Our target was a DUF3575 domain-containing protein from an unclassified Hymenobacter. Its binding site was a largely hydrophobic stretch of beta strands, bordered by loops.

The target sequence: MKNFLLLCALAGWVRVASAQDAPRPNTQVVSVGAFGLAPNAGLQYEFRLTKHFSLGVQGARYFSSDYPGYQAALFGRYYFRPAAPAGFYAQGQLGAFWHDGQIRAEMPGYSGQSATRLKGPGFGLGLGYQLLLGQHLALNAGLGLKFYFIKNLGYCDCGYVGDWYTTGQPGSVLDGQLNIGYAF

The starting design, a 69-residue minibinder: SALARAIAYHLREFIRLGREALRLLAEDARGEGSPEERRERRRRFHQTYFEATVNFYILVFLLVEAENA

Predicted complex (target, then binder):
Amino acid sequence: MKNFLLLCALAGWVRVASAQDAPRPNTQVVSVGAFGLAPNAGLQYEFRLTKHFSLGVQGARYFSSDYPGYQAALFGRYYFRPAAPAGFYAQGQLGAFWHDGQIRAEMPGYSGQSATRLKGPGFGLGLGYQLLLGQHLALNAGLGLKFYFIKNLGYCDCGYVGDWYTTGQPGSVLDGQLNIGYAF
Amino acid sequence: SALARAIAYHLREFIRLGREALRLLAEDARGEGSPEERRERRRRFHQTYFEATVNFYILVFLLVEAENA
């Protein structure tokens, strides 16, 4: 919070002062879009540390009918060219998830679903491209792998655990991101 | 040019599919229909969302090609 206010004040001061110097490249990106292949919407904030590295945070709400919930991550990006936050990048992330799930059981005298809570940590790796148009518009597309393992969920004969990891569900091992942002 | 037409096509498809996904999401939020109808609507929502994402990935690729031209 404090650093954000300082960055806003500094940005204002730099615009006045930089009338005498060449403008610095934009170092921060705020983005909205999807942060997973299962239906979701979220926000992302990225800031450049060096010409190759950036750090950021992302959060998303998932609209999955089977596993609605939230995911959040802290990520780092390595941009292969010294042009962060623009261009081809590799990304690593540490995250957490909080989802509702259903236990389905088919037994003599019982047919139904029971709600359960799915939560835990995870990590991911990916590759992507962030295109900066006119220095301010950012379009980001990435693909990768996400490992959000369910812990402390007892083994049961229910399909929801088995399909949590499949493509199209929030716990899918195949990961992606596609978002539009503003660089400043 | 062929690149410009491809960009326009995928942009239109992304917008069309995005609007459809939002419509299906709104219908699901209202909870109307039989259990069978609701399952089909959710299946269509997931399919529509996925198709929209594919169009967005292609769109970004085409825009990168256009910038490098």

The binder made contact mainly through its second helix. There, R42, F45, H46 and Y49 faced the target's loops, while T53, F56, Y57, V60 and V64 lay across the strands. A script chose the swaps, and each candidate was compared with the best design so far, which I'll call the template. All structures and binding effects here were computed, not measured, and could be mistaken.

The first candidate was R42I+Y57H, and predicted affinity decreased sharply. The binder's R42 had rested on target S65, while Y57 had covered target A141, G142, L143 and L178 and hydrogen-bonded to the backbone of G142 and Q177. The variant could not be placed reliably, so neither swap could be singled out.

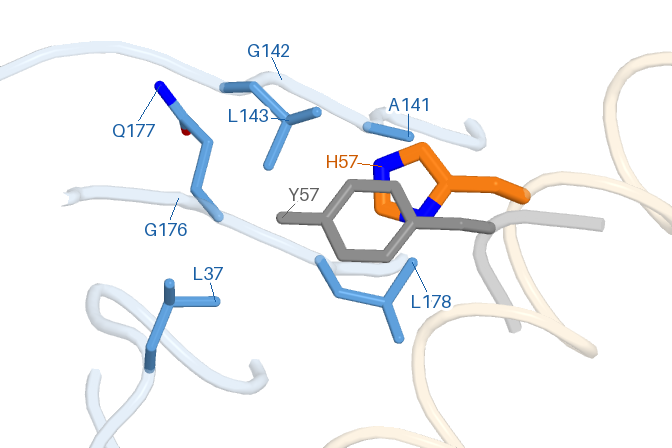
Y57H, with the old side chain gray, the new one orange, and target residues including A141, G142 and L178 blue. These views use one predicted model apiece and draw its polar contacts as dashes; the text goes by what most predictions agree on, which may be fewer bonds.

With A52L, computed binding went down steeply. This second-helix alanine had made no consistent contact with the target, and the leucine variant had no dependable pose. The contacts left the loss unexplained.

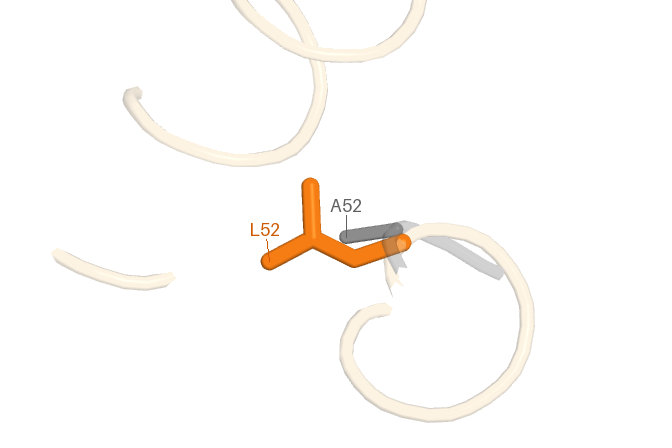
A52L, with the variant laid onto the earlier pose and no target residue close enough to draw.

E67G was inferior by the score. Near the binder's C-terminus, glutamate had only grazed target L131, and glycine made no lasting contact. Glycine's flexibility may have loosened the end of the helix.

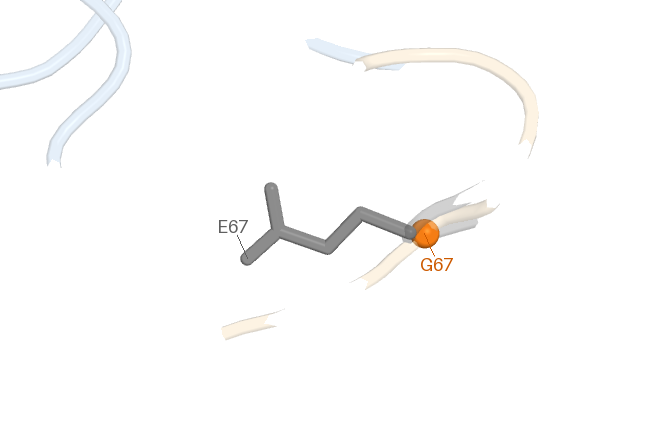
E67G, with the old binder laid onto the new pose and no target residue within drawing range.

Next came F56W, and predicted affinity increased. Phenylalanine had lain against target L178 and I180. Tryptophan met L139 and L178 and hydrogen-bonded to the backbone of N140. Its ring NH, which phenylalanine lacks, plausibly helped anchor it. Elsewhere, binder Y49 gained contacts with target L37 and A38, while Y57 lost its bond to Q177. This became the template.

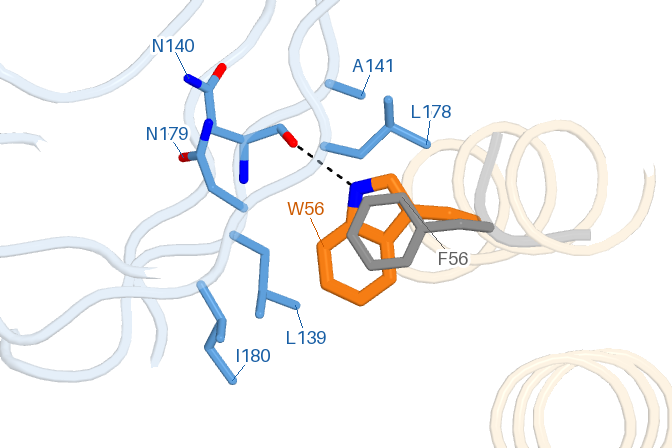
F56W beside target L139, N140, L178 and I180.

For R42D+Y49F, computed binding went down. Binder Y49 had hydrogen-bonded to target G36, A38 and N40. In a different pose, phenylalanine made none of those bonds and reached toward target G176, Q177 and L178, while position 42 moved from target S65 to P39. The missing hydroxyl was a plausible cause, though it was not tested alone.

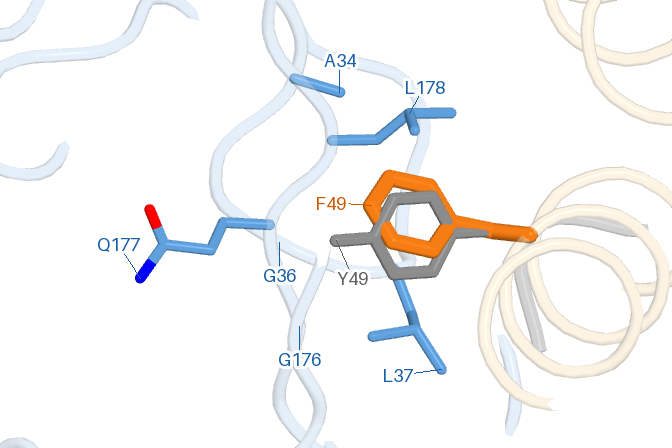
Y49F near target A34, L37 and L178, with the old binder laid onto the new pose.

R42S+T53Y proved superior by the score. Threonine had touched only target L178. Tyrosine spanned A34, G36, L37, G176, Q177 and L178, hydrogen-bonding to the backbone of both glycines. Serine merely brushed target S65, where arginine had packed, and binder F14 gained contact with target L178. Bridging loop and strand probably helped, but the credit belonged to the pair, and both swaps were carried forward.

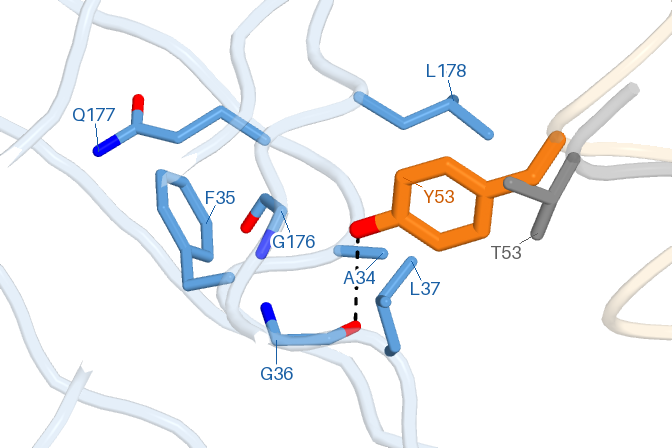
T53Y among target A34, G36, L37, G176 and L178.

Predicted affinity decreased with W56F+E67K. Phenylalanine kept tryptophan's hydrophobic neighbours but lost the bond to target N140. Where glutamate had hardly touched the target, lysine formed a salt bridge with D21 and a bond to the L132 backbone, but also approached the positive R24. Either the lost bond or that repulsion might have outweighed the gains.

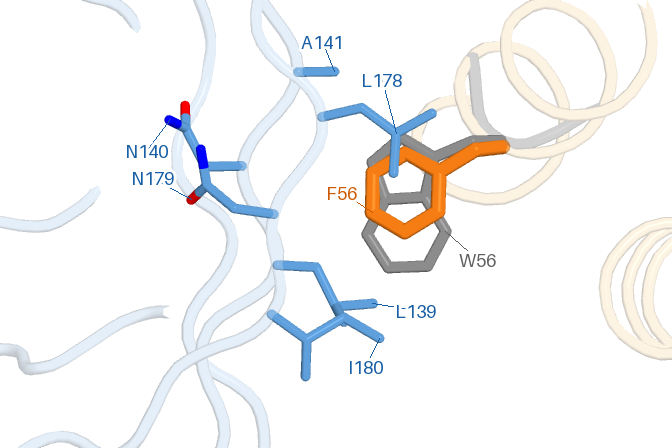
W56F near target L139, N140 and I180, with the old binder laid onto the new pose.

The candidate Y49F+Y57M was far inferior by the score. Binder Y49 had hydrogen-bonded to target G36, A38 and N40, and Y57 to target G142. No trustworthy pose emerged afterward, perhaps because removing both hydroxyls released two anchors at once.

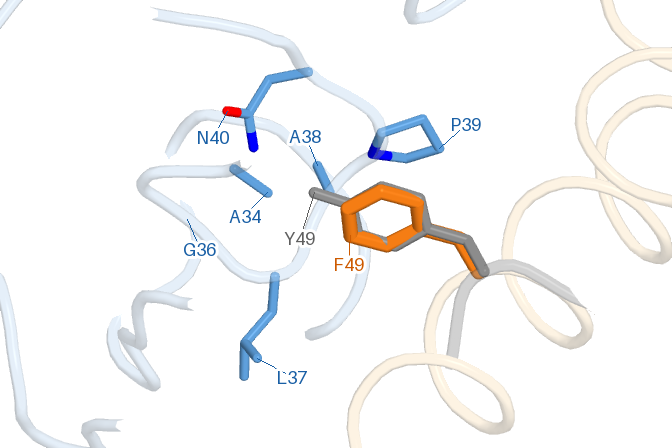
Y49F with target G36, A38, P39 and N40.

With W56F+Y57F+V64A, computed binding went down a long way. Both phenylalanines still touched the strands, but the backbone bonds from these positions to target N140 and G142 were gone. Alanine kept valine's partners, target Y129 and L131. Binder Y53 picked up a bond to G142, while Y49 lost bonds of its own. Hydrophobic contact apparently could not replace the polar network.

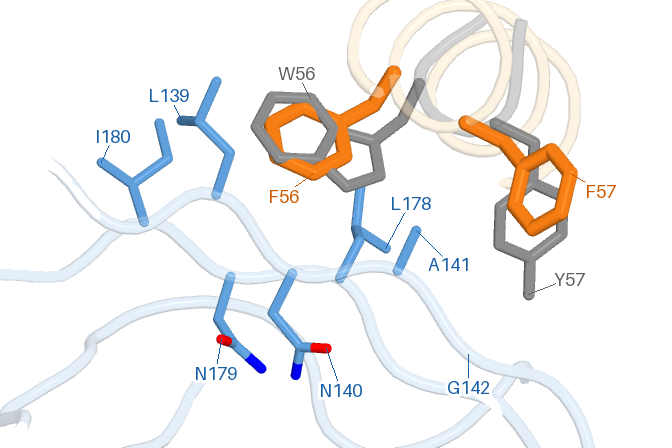
W56F+Y57F beside target N140, A141, G142 and L178.

Then came H46R+F50I+V60M, and computed binding went up. Valine had reached only target A141, whereas methionine extended across Y129, L139, N140 and A141. Isoleucine found target L37, where phenylalanine had lacked a steady partner. Arginine kept histidine's packing against target P39 and G168, without its backbone bond, and binder Y49 lost some loop contacts. Broader hydrophobic coverage may have repaid those losses. All three swaps entered the template.

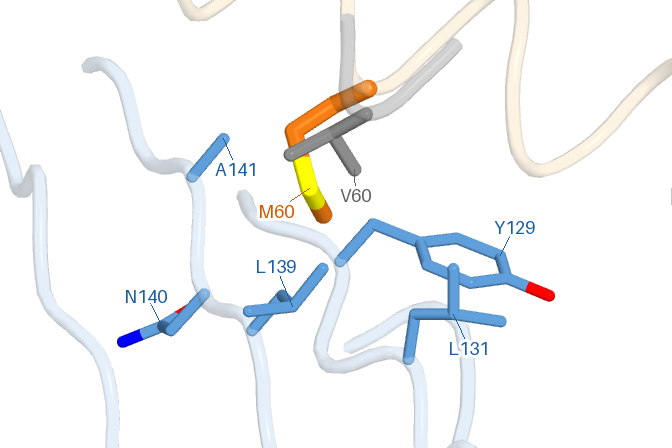
V60M beside target Y129, L139, N140 and A141.

Predicted affinity decreased greatly for L25H+Y49L+M60L. The pose shifted, and on the first helix, histidine added target P39 and S64 to leucine's contact with F63. But position 49 traded target A38, P39 and the N40 bond for L37 alone, and position 60 lost target Y129 and A141. The new loop contacts seemed too little to compensate.

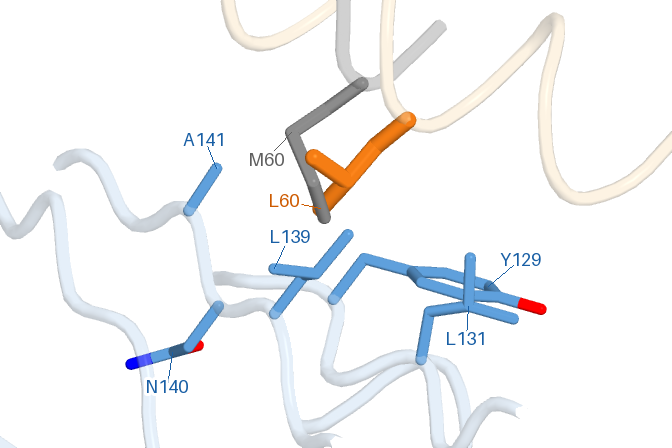
M60L with target Y129, L139, N140 and A141.

I50M+Y57N+E67V came out much inferior by the score. Position 50 still met target L37, and position 67 stayed peripheral. The clearest change was at 57, where asparagine scarcely reached target A141 and made no bond to G142. Although polar, it was probably too short to stand in for tyrosine.

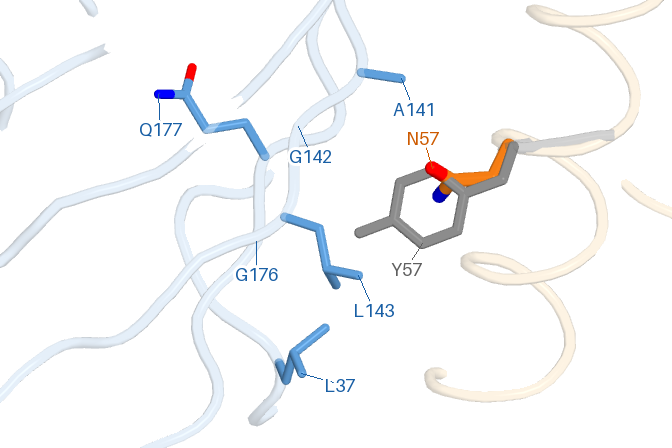
Y57N with target A141, G142 and L143.

For R46H+Y53Q+M60V, computed binding went down heavily. Histidine kept arginine's partners. Glutamine bonded to the backbone of target G36 and L37 but gave up A34, G176 and Q177, and valine retreated to target A141 alone. Thinner coverage at both 53 and 60 was a likely explanation.

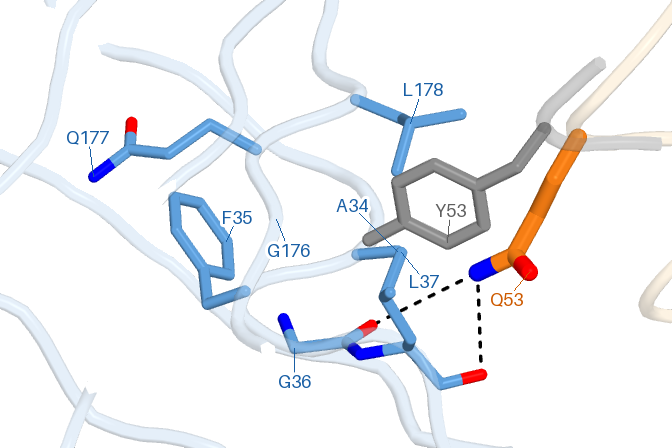
Y53Q among target G36, L37, G176 and L178.

R44A left predicted affinity essentially unchanged. Neither arginine nor alanine at this second-helix position engaged the target consistently, which fitted the result. The template kept its arginine.

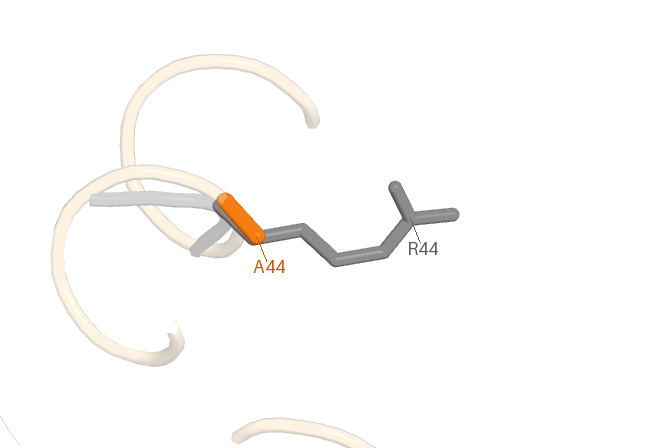
R44A, with no target residue near enough to draw.

M60Y made predicted affinity decrease steeply. Methionine had fitted against target Y129, L139, N140 and A141, but the tyrosine variant could not be positioned with confidence. A rigid ring may have been unable to follow the surface as a flexible chain could.

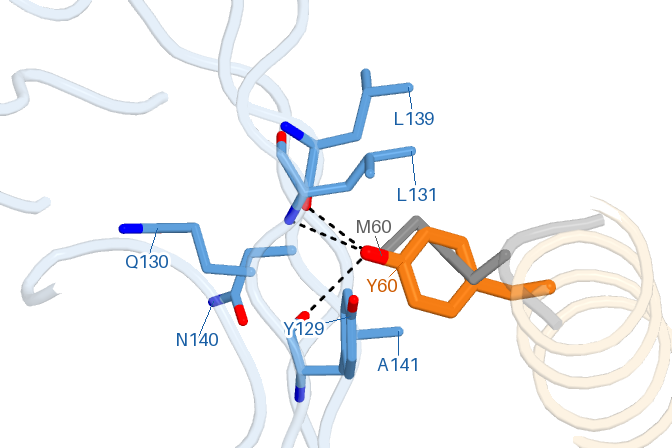
M60Y with target Y129, L131, L139 and A141.

M60F was far inferior by the score. Phenylalanine retained all of methionine's partners and added target L131, yet binder Y53 lost its bond to target G176. Together with the tyrosine result, this suggested that an aromatic ring here disturbed the seating of the helix, even when it touched more of the target.

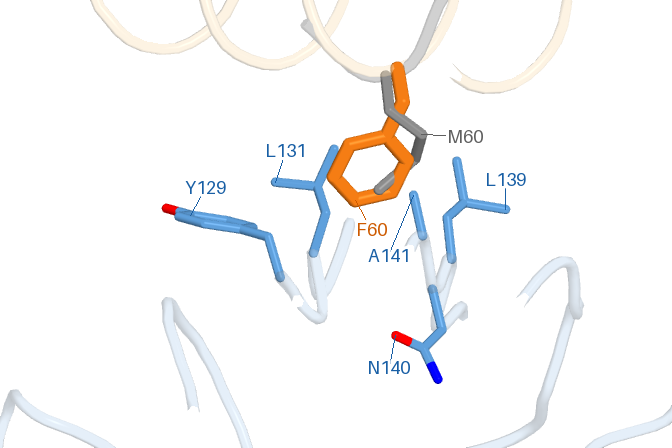
M60F beside target Y129, L131, L139 and A141.

With F45H+R46W+Y49N, computed binding went down markedly. Histidine lost target F63. Tryptophan left target P39 and added L37, T167, S172 and L174, while asparagine bonded to the target backbone at L37 instead of N40. The pose shifted, and binder Y53 lost packing against target A34 and G36. Remodelling the loop contacts seemingly unsettled the centre too.

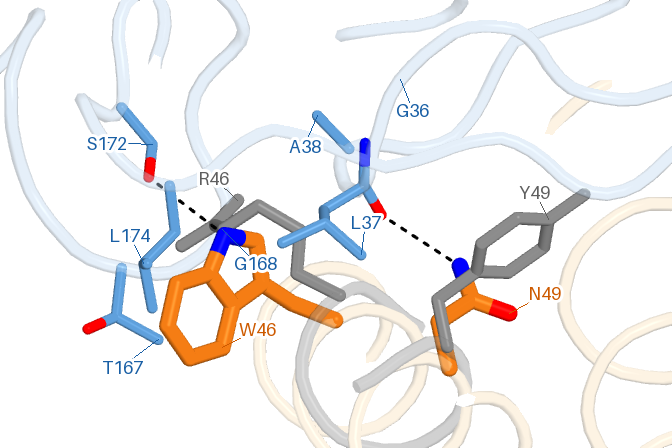
R46W+Y49N near target L37, G168 and S172, with the old binder laid onto the new pose.

Predicted affinity decreased with I50K+Y57F+E67A. Lysine gave up isoleucine's contact with target L37, and alanine lost glutamate's faint touch on target L131 and L132. Phenylalanine still covered target A141 and G142 but had no hydroxyl for the backbone bond. The losses at 50 and 57 could both have contributed.

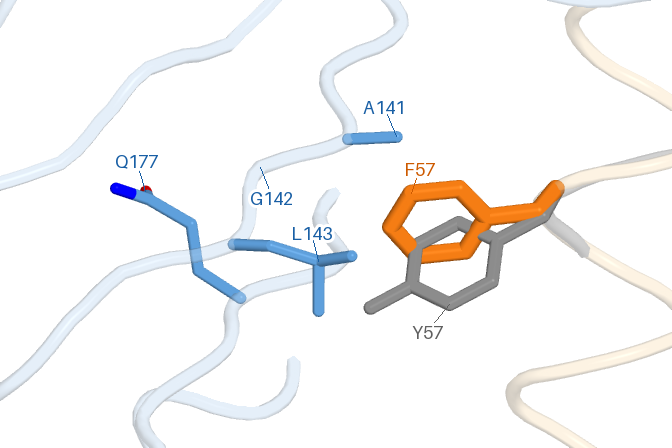
Y57F near target A141, G142 and L143, with the old binder laid onto the new pose.

The best design overall thus carried R42S+H46R+F50I+T53Y+F56W+V60M. It was far superior to the start by the score, and its interface was predicted with confidence.

Its sequence: SALARAIAYHLREFIRLGREALRLLAEDARGEGSPEERRERSRRFRQTYIEAYVNWYILMFLLVEAENA

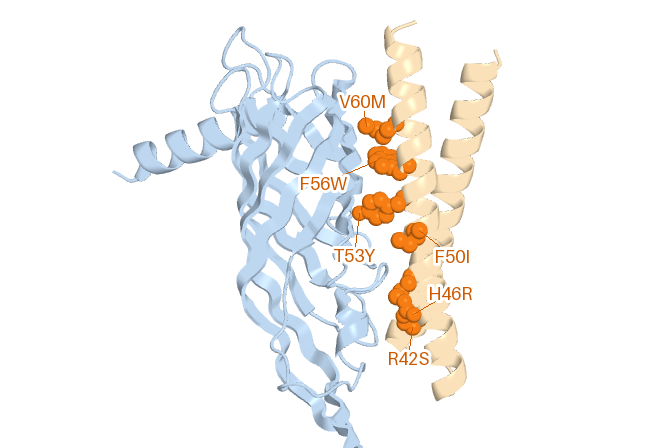
The final complex, with the target pale blue, the binder pale orange, and side chains that differ from the start as orange spheres.

So what did this target want from a binder? The predictions favored a helix whose aromatic side chains both covered the surface and hydrogen-bonded to the target's backbone. Binder Y53 bridged target G36 and G176, W56 bonded to target N140, Y57 to target G142, and Y49 to target N40. Beside them, the preference was for a flexible methionine at 60 and a hydrophobic isoleucine at 50. The binder's F14 and V64 added strand contacts, while L25, S42, F45 and R46 met the loops.

The predictions argued against aromatic rings at 60, leucine at 52 and glycine at 67. They also disfavored candidates that shortened the four central aromatics or stripped their hydrogen-bonding groups, although those swaps came in combinations. At those positions, the favored side chain was a large ring with a polar group that could reach the backbone.